# Reading a minibinder's interface with a glutaredoxin domain

The target, a glutaredoxin domain-containing protein from an Actinomycetes bacterium: MNNNYYIDSIILENCPYSIKAENLLKKHNIPINIITVDHDNKHKYKTSQINSFPQLYLKNKLKKDSLLLGGYDDLNYVFTKFKNKQITNKNITQFMNKYKWAKKPTLRLIQLINNNIYE

The starting binder, 90 residues long: LIKILKKIIQMITLQIFLLQASLEEAAAVERAAAANGLSPGQIAAAANNQQYFGGLPTPKQRKRNRKIIKILKKILKKLKKILKKLEKAA

The two are predicted to dock like this:
Amino acid sequence: MNNNYYIDSIILENCPYSIKAENLLKKHNIPINIITVDHDNKHKYKTSQINSFPQLYLKNKLKKDSLLLGGYDDLNYVFTKFKNKQITNKNITQFMNKYKWAKKPTLRLIQLINNNIYE
Amino acid sequence: LIKILKKIIQMITLQIFLLQASLEEAAAVERAAAANGLSPGQIAAAANNQQYFGGLPTPKQRKRNRKIIKILKKILKKLKKILKKLEKAA
């Protein structure tokens, strides 16, 4: 495996924002894992941190690292700020303050959405 | 050509930032170890959380990373000069 980071996507069937998030990730060939939830089971995936869909996580295949990004609006924010953009410390710090992420996972997310391959 | 060069510059910039962040984490672990009498292994095991996403570099990896940062910074400087010339000519 050349890229150990991916977006873990918990989506709700027939949810417009879940469809938008899935389409955005697939359009840009972002490594993803998709868990589709039906309406009968949606309560099983609600947490204190997020009670809506989609639920998007940055994950590493080799480590048990998991960080909640959020829903479609949060994904769109990341793409708008960082996809094919000049990378500045200002924008990285703004993201870290908004989402309470450390610098390293923030940089990994930015690498992932720009299709930068590492090992 | 300008588009490709901008992509390469972005890739190198991100790699420099990641290596620097990794070295900063390792330095923080060493400071905490000194303050608390913990072994580097004890701190590294506790640091496999969100804060140390992807783990900590070994001492050998840290030395290699500092060398790589120096090389990447030199390459980045040259590429930025080339990009500036190309944008001026456009």

The site centers on a target helix carrying K103, K104, L107, R108, I110, Q111 and N114, with I87 and I92 alongside. The binder's first helix lies along it, presenting L14, F17 and L18 in the middle, K7 and Q10 at one end and E25 at the other. A binder loop carrying F53 reaches a neighboring patch around target Y5, L58 and L67.

Every structure and outcome here is computed, so even a convincing effect on binding is a prediction and not a measurement. Each mutant is built on the incumbent, the best design so far, and its swaps carry forward only if it outranks that design.

## 1. L18->K and F53->K

What happens with lysine at both a helix contact and a loop contact? The pair is predicted to be strongly deleterious, and the binder cannot be placed reliably.

Binder L18 lay against target K104, L107 and R108, while F53 rested among Y5, L58, L67 and P105. Lysine at 18 would bring positive charge to an already positive spot, and lysine at 53 would bring it to a largely nonpolar one. Either could be responsible.

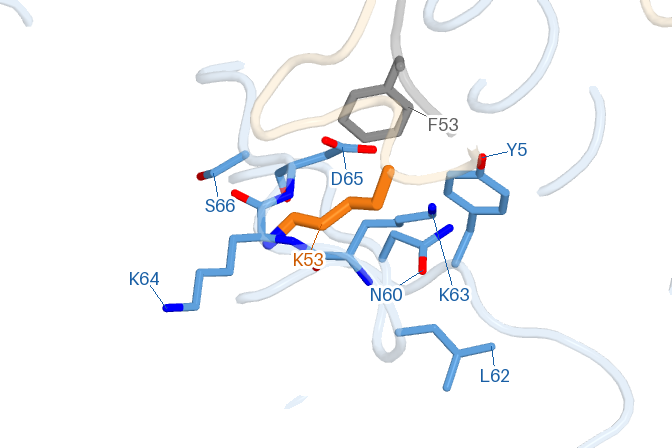
F53->K overlaid on the incumbent's pose near target Y5, N60 and D65, with the old side chain gray, the new one orange and target residues blue. Dashes in these pictures mark polar contacts in a single prediction; only those that persist from model to model count as bonds in the text.

## 2. L14->R and Q15->I

Can the middle of the helix take an arginine and an isoleucine? These swaps are predicted to destabilize the complex severely, leaving no trustworthy pose.

Binder Q15 only grazed target Q111, whereas L14 nestled against I87, I110 and Q111. The likelier problem is forcing a long, charged side chain between those isoleucines.

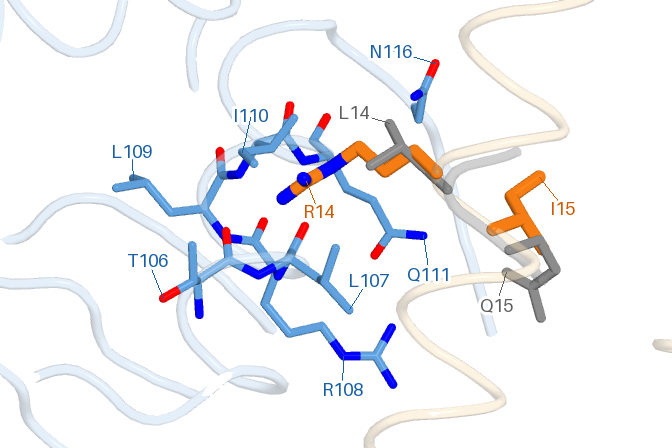
L14->R and Q15->I overlaid on the incumbent's pose, near target L107, I110 and Q111.

## 3. Q50->E and F53->L

What if the loop gains an acid and trades its phenylalanine for leucine? The change is predicted to be neutral, so the incumbent stays.

Binder Q50 leaves target L67, L53 keeps none of phenylalanine's contacts, and G55 loses its backbone hydrogen bond to K104. On the helix, binder K7 gains a hydrogen bond to target N116. Losing so much at no clear cost suggests that the helix does most of the holding.

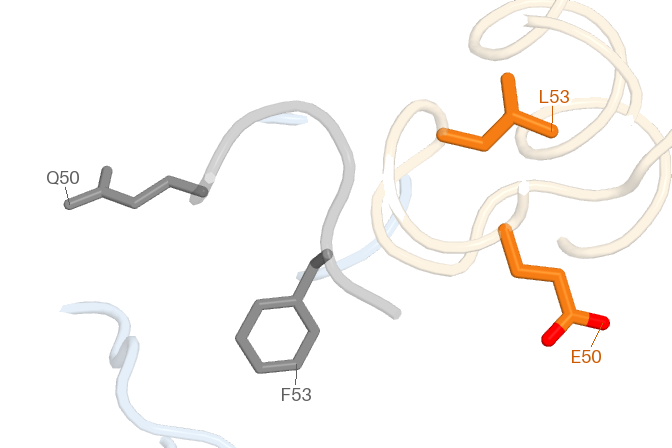
The loop swaps Q50->E and F53->L, with the old binder overlaid on the new pose.

## 4. Q10->D and F53->Y

How does the binder fare with aspartate in the helix and tyrosine in the loop? This combination is predicted to be very harmful.

Binder Q10 hydrogen-bonded to target N114 and the backbone of K85; the shorter D10 only touches I87. Y53 comes away from the target. Since mutant 3 tolerated losing that loop contact, suspicion falls on a charge beside I87 with no bonding partner.

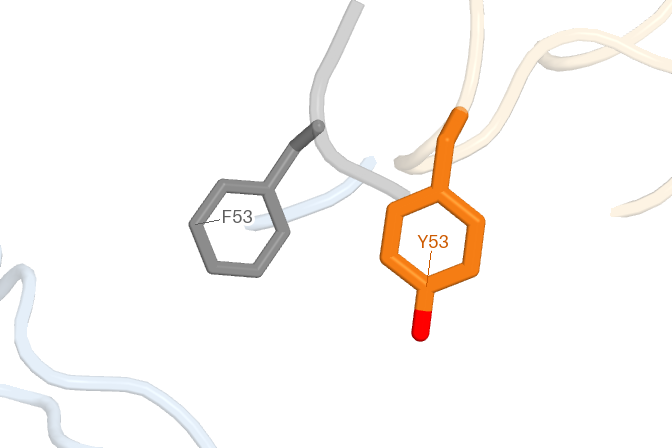
The loop swap F53->Y, with the old binder overlaid on the new pose.

## 5. F17->E and Q50->F

What comes of removing a ring from the helix and adding one to the loop? The mutant is predicted to be deleterious.

Binder F17 covered target I87, N89, I92 and L107. E17 retains L107 and forms a salt bridge with K103, but gives up the rest. Binder F50 leaves target L67 and merely brushes D65. The new ion pair apparently cannot repay the lost packing.

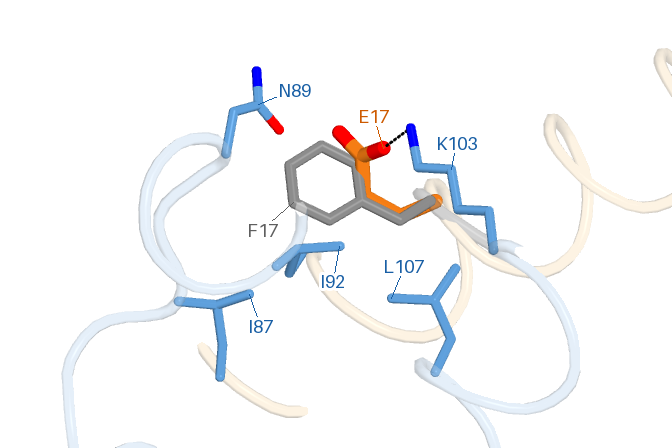
F17->E among target I87, N89, I92, K103 and L107.

## 6. L14->I and G55->D

What about a leucine isomer in the helix and an acid in the loop? Together they are predicted to be harmless, though not enough to displace the incumbent.

Binder I14 holds target I87 and Q111 but loses I110. D55 preserves the backbone bond to target K104 and adds a salt bridge with K63. A small loss may offset a small gain, or both may matter little.

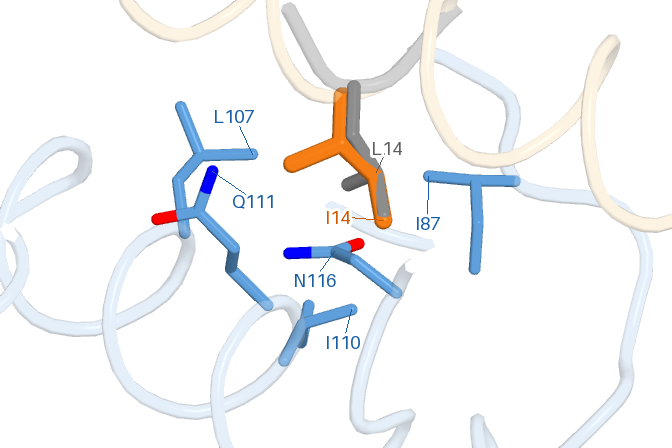
L14->I beside target I87, L107, I110 and Q111.

## 7. L14->Y and Q50->L

Is there room for tyrosine in the helix, alongside leucine in the loop? The pair is predicted to destabilize the complex greatly, and no dependable pose emerges.

Binder Q50's contact with target L67 was expendable in mutant 3, which points toward position 14. The space by target I87 and I110 seems to accept leucine or isoleucine but not a bulky, polar-tipped ring.

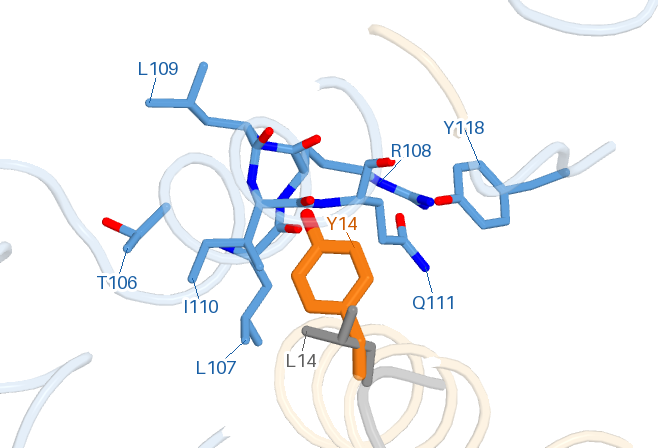
L14->Y overlaid on the incumbent's pose, near target L107, I110 and Q111.

## 8. K7->I and F53->Y

What if the loop tyrosine is paired with isoleucine early in the helix? These swaps are predicted to be harmful.

Binder K7 donated a hydrogen bond to the backbone of target N114, which isoleucine's side chain cannot do. Neither I7 nor Y53 keeps a lasting contact, so both ends of the interface loosen and the blame cannot be divided.

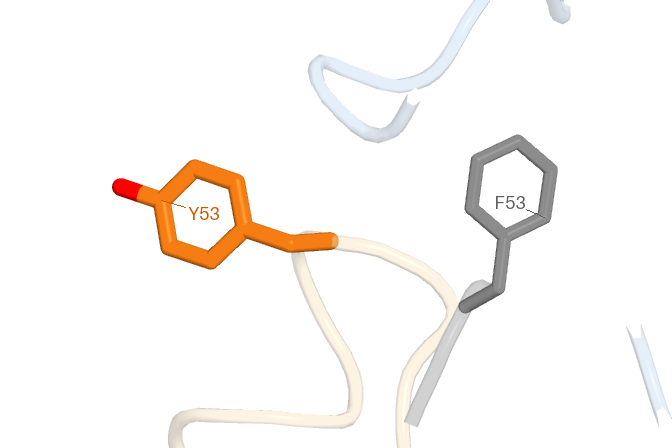
F53->Y in the binder loop, with the old binder overlaid on the new pose.

## 9. T13->K and L18->E

Can the helix carry a new base and a new acid? The result is predicted to be strongly deleterious, with the binder's placement left uncertain.

Binder T13 only skimmed target I87. E18 might seem suited to target K104 and R108, but L18 also covered L107, and long basic side chains offer nonpolar stems to pack against. With mutant 1, this suggests that position 18 dislikes either charge, though K13 may contribute.

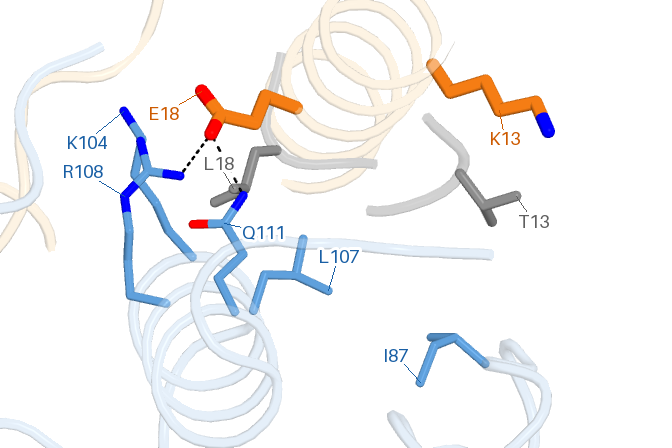
L18->E and T13->K near target I87, K104, L107 and R108.

## 10. Q51->A and Y52->M

What do alanine and methionine do just before the loop's phenylalanine? They are predicted to be neutral and are not kept.

Binder Q51 and Y52 made only glancing contact with target A102 and K104, respectively. A51 makes none, while M52 bonds to K104 through its backbone. These side chains appear to contribute little.

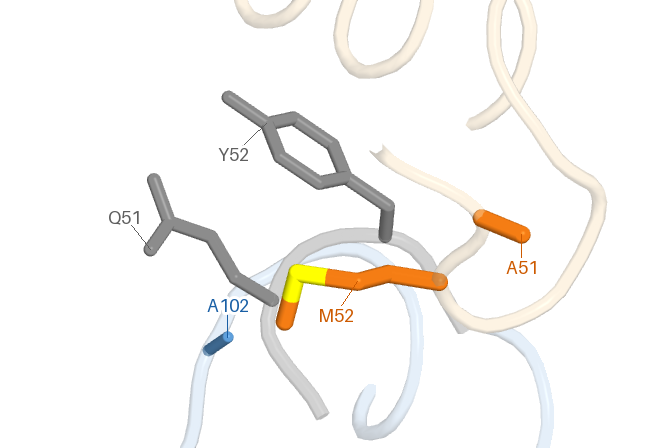
Y52->M and Q51->A near target A102.

## 11. K7->F and Q50->L

How do nonpolar residues fare at these polar helix and loop positions? The swaps are predicted to destabilize the complex.

Binder F7 leans against target N116 but forfeits the hydrogen bond to N114's backbone. L50 leaves target L67 and just grazes A102. A ring probably gains little on this asparagine-rich edge.

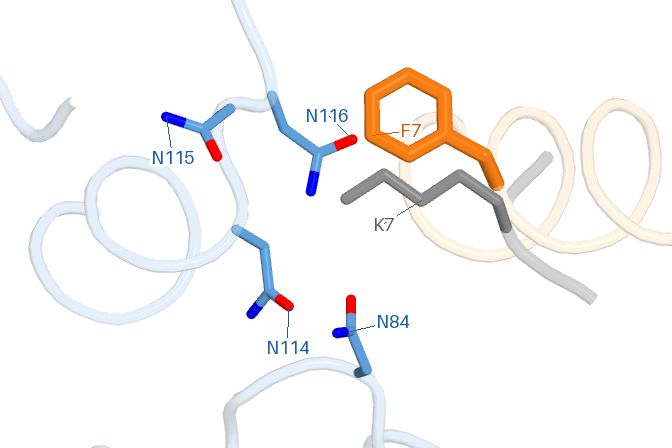
K7->F near target N84, N114, N115 and N116.

## 12. K7->Q and Q10->F

What follows from glutamine and phenylalanine on successive helical turns? This mutant is predicted to be harmful.

Binder Q7 shifts its backbone partner from target N114 to I117. F10 still meets target I87 and N114 but cannot make glutamine's hydrogen bonds, and binder L14 gains contact with L107. The lost bonds, the ring's bulk or the missing lysine could each account for the decline.

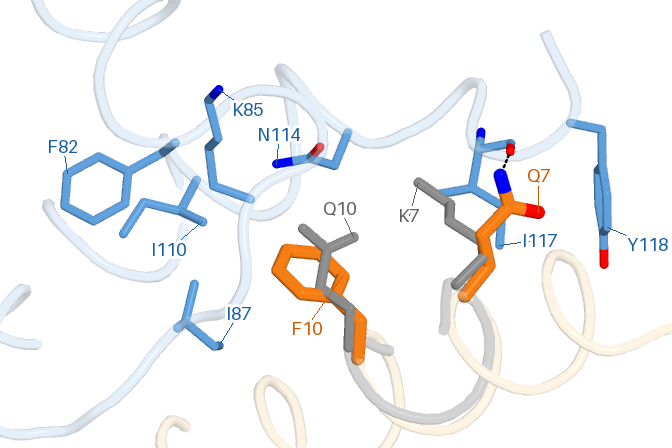
Q10->F and K7->Q near target K85, I87, N114 and I117.

## 13. F17->M and N49->P

What about methionine in the helix and proline in the loop? The pair is predicted to be harmless, without gain, and the incumbent remains.

Binder M17 keeps target I92 and L107 while releasing I87 and N89. Position 49 stays clear of the target either way. Set beside the glutamate of mutant 5, this suggests that position 17 needs nonpolar character more than a ring.

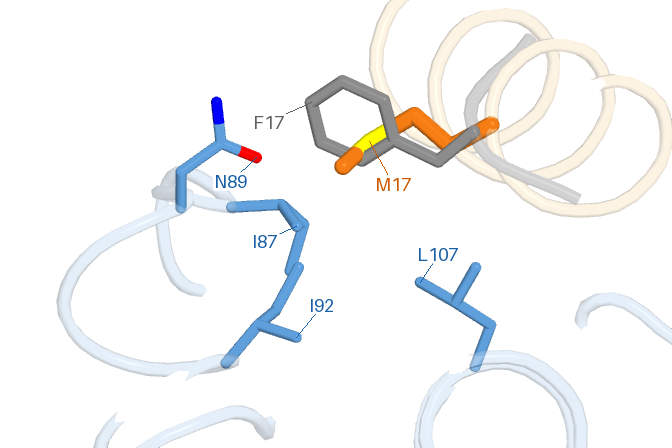
F17->M among target I87, N89, I92 and L107.

## 14. T13->Y and L14->T

Can adjacent helix positions become tyrosine and threonine? The change is predicted to be deleterious, and the pose shifts.

Binder T14 abandons target I87, I110 and Q111 for N84, N114 and a hydrogen bond to K85's backbone. Y13 finds no lasting partner. Binder Q15 gains hydrogen bonds, but Q10 loses target I87 and N114. Threonine may be too small and polar to hold the helix in its original seat.

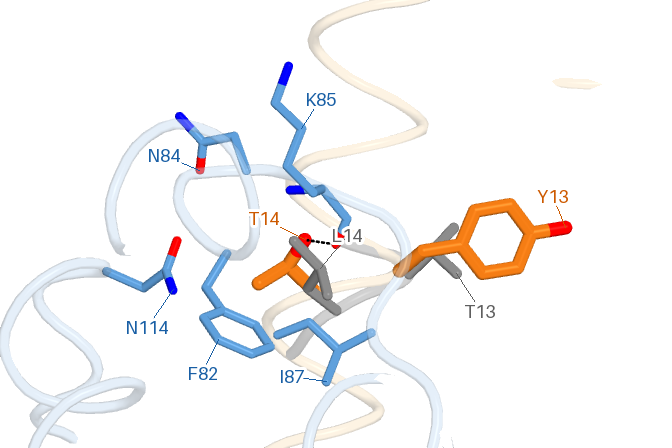
L14->T and T13->Y near target N84, K85, I87 and N114, with the old binder overlaid on the new pose.

## 15. F17->W and Q42->E

What does tryptophan in the first helix do, together with glutamate in the second? The pair is predicted to be beneficial, and this mutant becomes the incumbent.

Binder W17 rests against target I92 and L107, without I87 or N89. Binder A21 gains target K104, while Q10 loses N114 and L14 loses Q111. Position 42 stays off the target. The contacts do not explain the gain; a larger nonpolar surface or longer-range attraction between E42 and the lysine-rich target might.

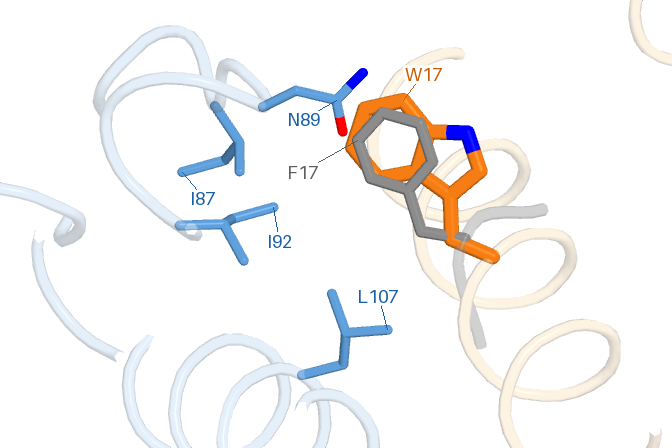
F17->W among target I87, N89, I92 and L107.

## 16. E25->D and F53->Y

What if the helix's acid is shortened and the loop's ring gains a hydroxyl? Against the new incumbent, this is predicted to be harmful.

Binder D25 keeps the salt bridge with target K104 but no longer lies against it. Y53 stays seated this time, losing target K59 and hydrogen-bonding to L58's backbone, and binder Q50 and G54 also gain hydrogen bonds. The lost packing may matter, but the contacts offer no clear explanation.

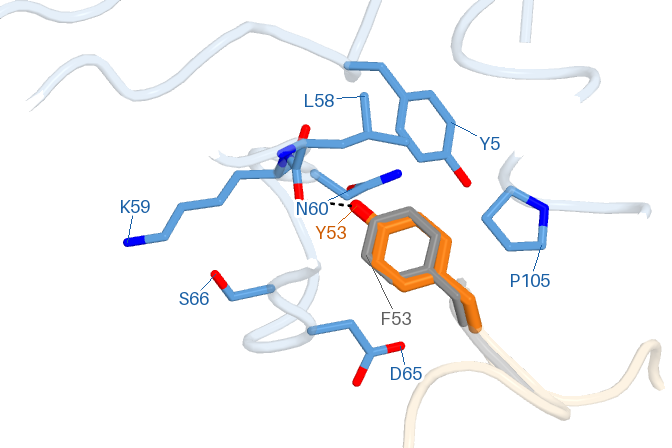
F53->Y near target Y5, L58, K59, D65 and P105.

## 17. Q10->L and W17->M

How do leucine and methionine fare on the helix's binding face? They are predicted to stabilize the complex, giving a new incumbent that retains E42.

Binder Q10 had been hydrogen-bonded to the backbone of target K85 and I87. L10 instead fits against N84, I87 and N114, while M17 trades I92 for I87 and keeps L107. Binder K7 settles against target N114 and I117, despite approaching the like-charged K83.

Methionine brought no gain in mutant 13, so leucine is the likelier contributor, although it is never tested alone. It may cover I87 without aspartate's charge or phenylalanine's bulk.

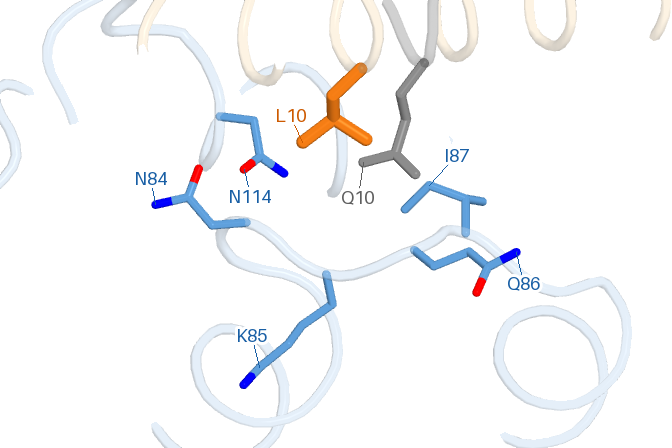
Q10->L near target N84, K85, Q86, I87 and N114.

## What this target wants

The best design overall is mutant 17: LIKILKKIILMITLQIMLLQASLEEAAAVERAAAANGLSPGEIAAAANNQQYFGGLPTPKQRKRNRKIIKILKKILKKLKKILKKLEKAA

It differs from the start by Q10->L, F17->M and Q42->E, and is predicted to be far better, with a confidently modelled interface.

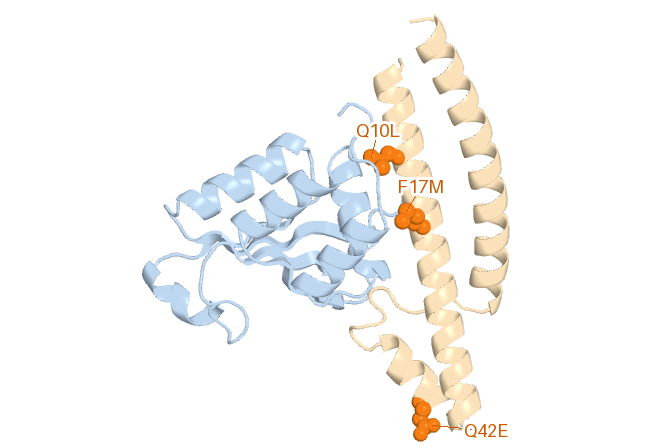
The final complex, with the target pale blue, the binder pale orange and side chains that differ from the start as orange spheres.

The predictions favor a nonpolar stripe at binder positions 10, 14, 17 and 18, laid over target I87, L107 and I110. Leucine suits 10, 14 and 18, with isoleucine tolerated at 14. Position 17 accepts methionine, phenylalanine or tryptophan. At the stripe's ends, they favor keeping K7 to hydrogen-bond with target N114, and E25 to pair with K104.

The loop appears more forgiving at positions 49 to 52 and 55. Phenylalanine remains the safest choice at 53: leucine is tolerated but loses contact, and every mutant with tyrosine or lysine there fares worse.

Since all swaps come in pairs, these preferences are inferences. The clearest things to avoid are charge within the stripe, even where a salt bridge is on offer, rings at 10 or 14, and a small polar residue at 14.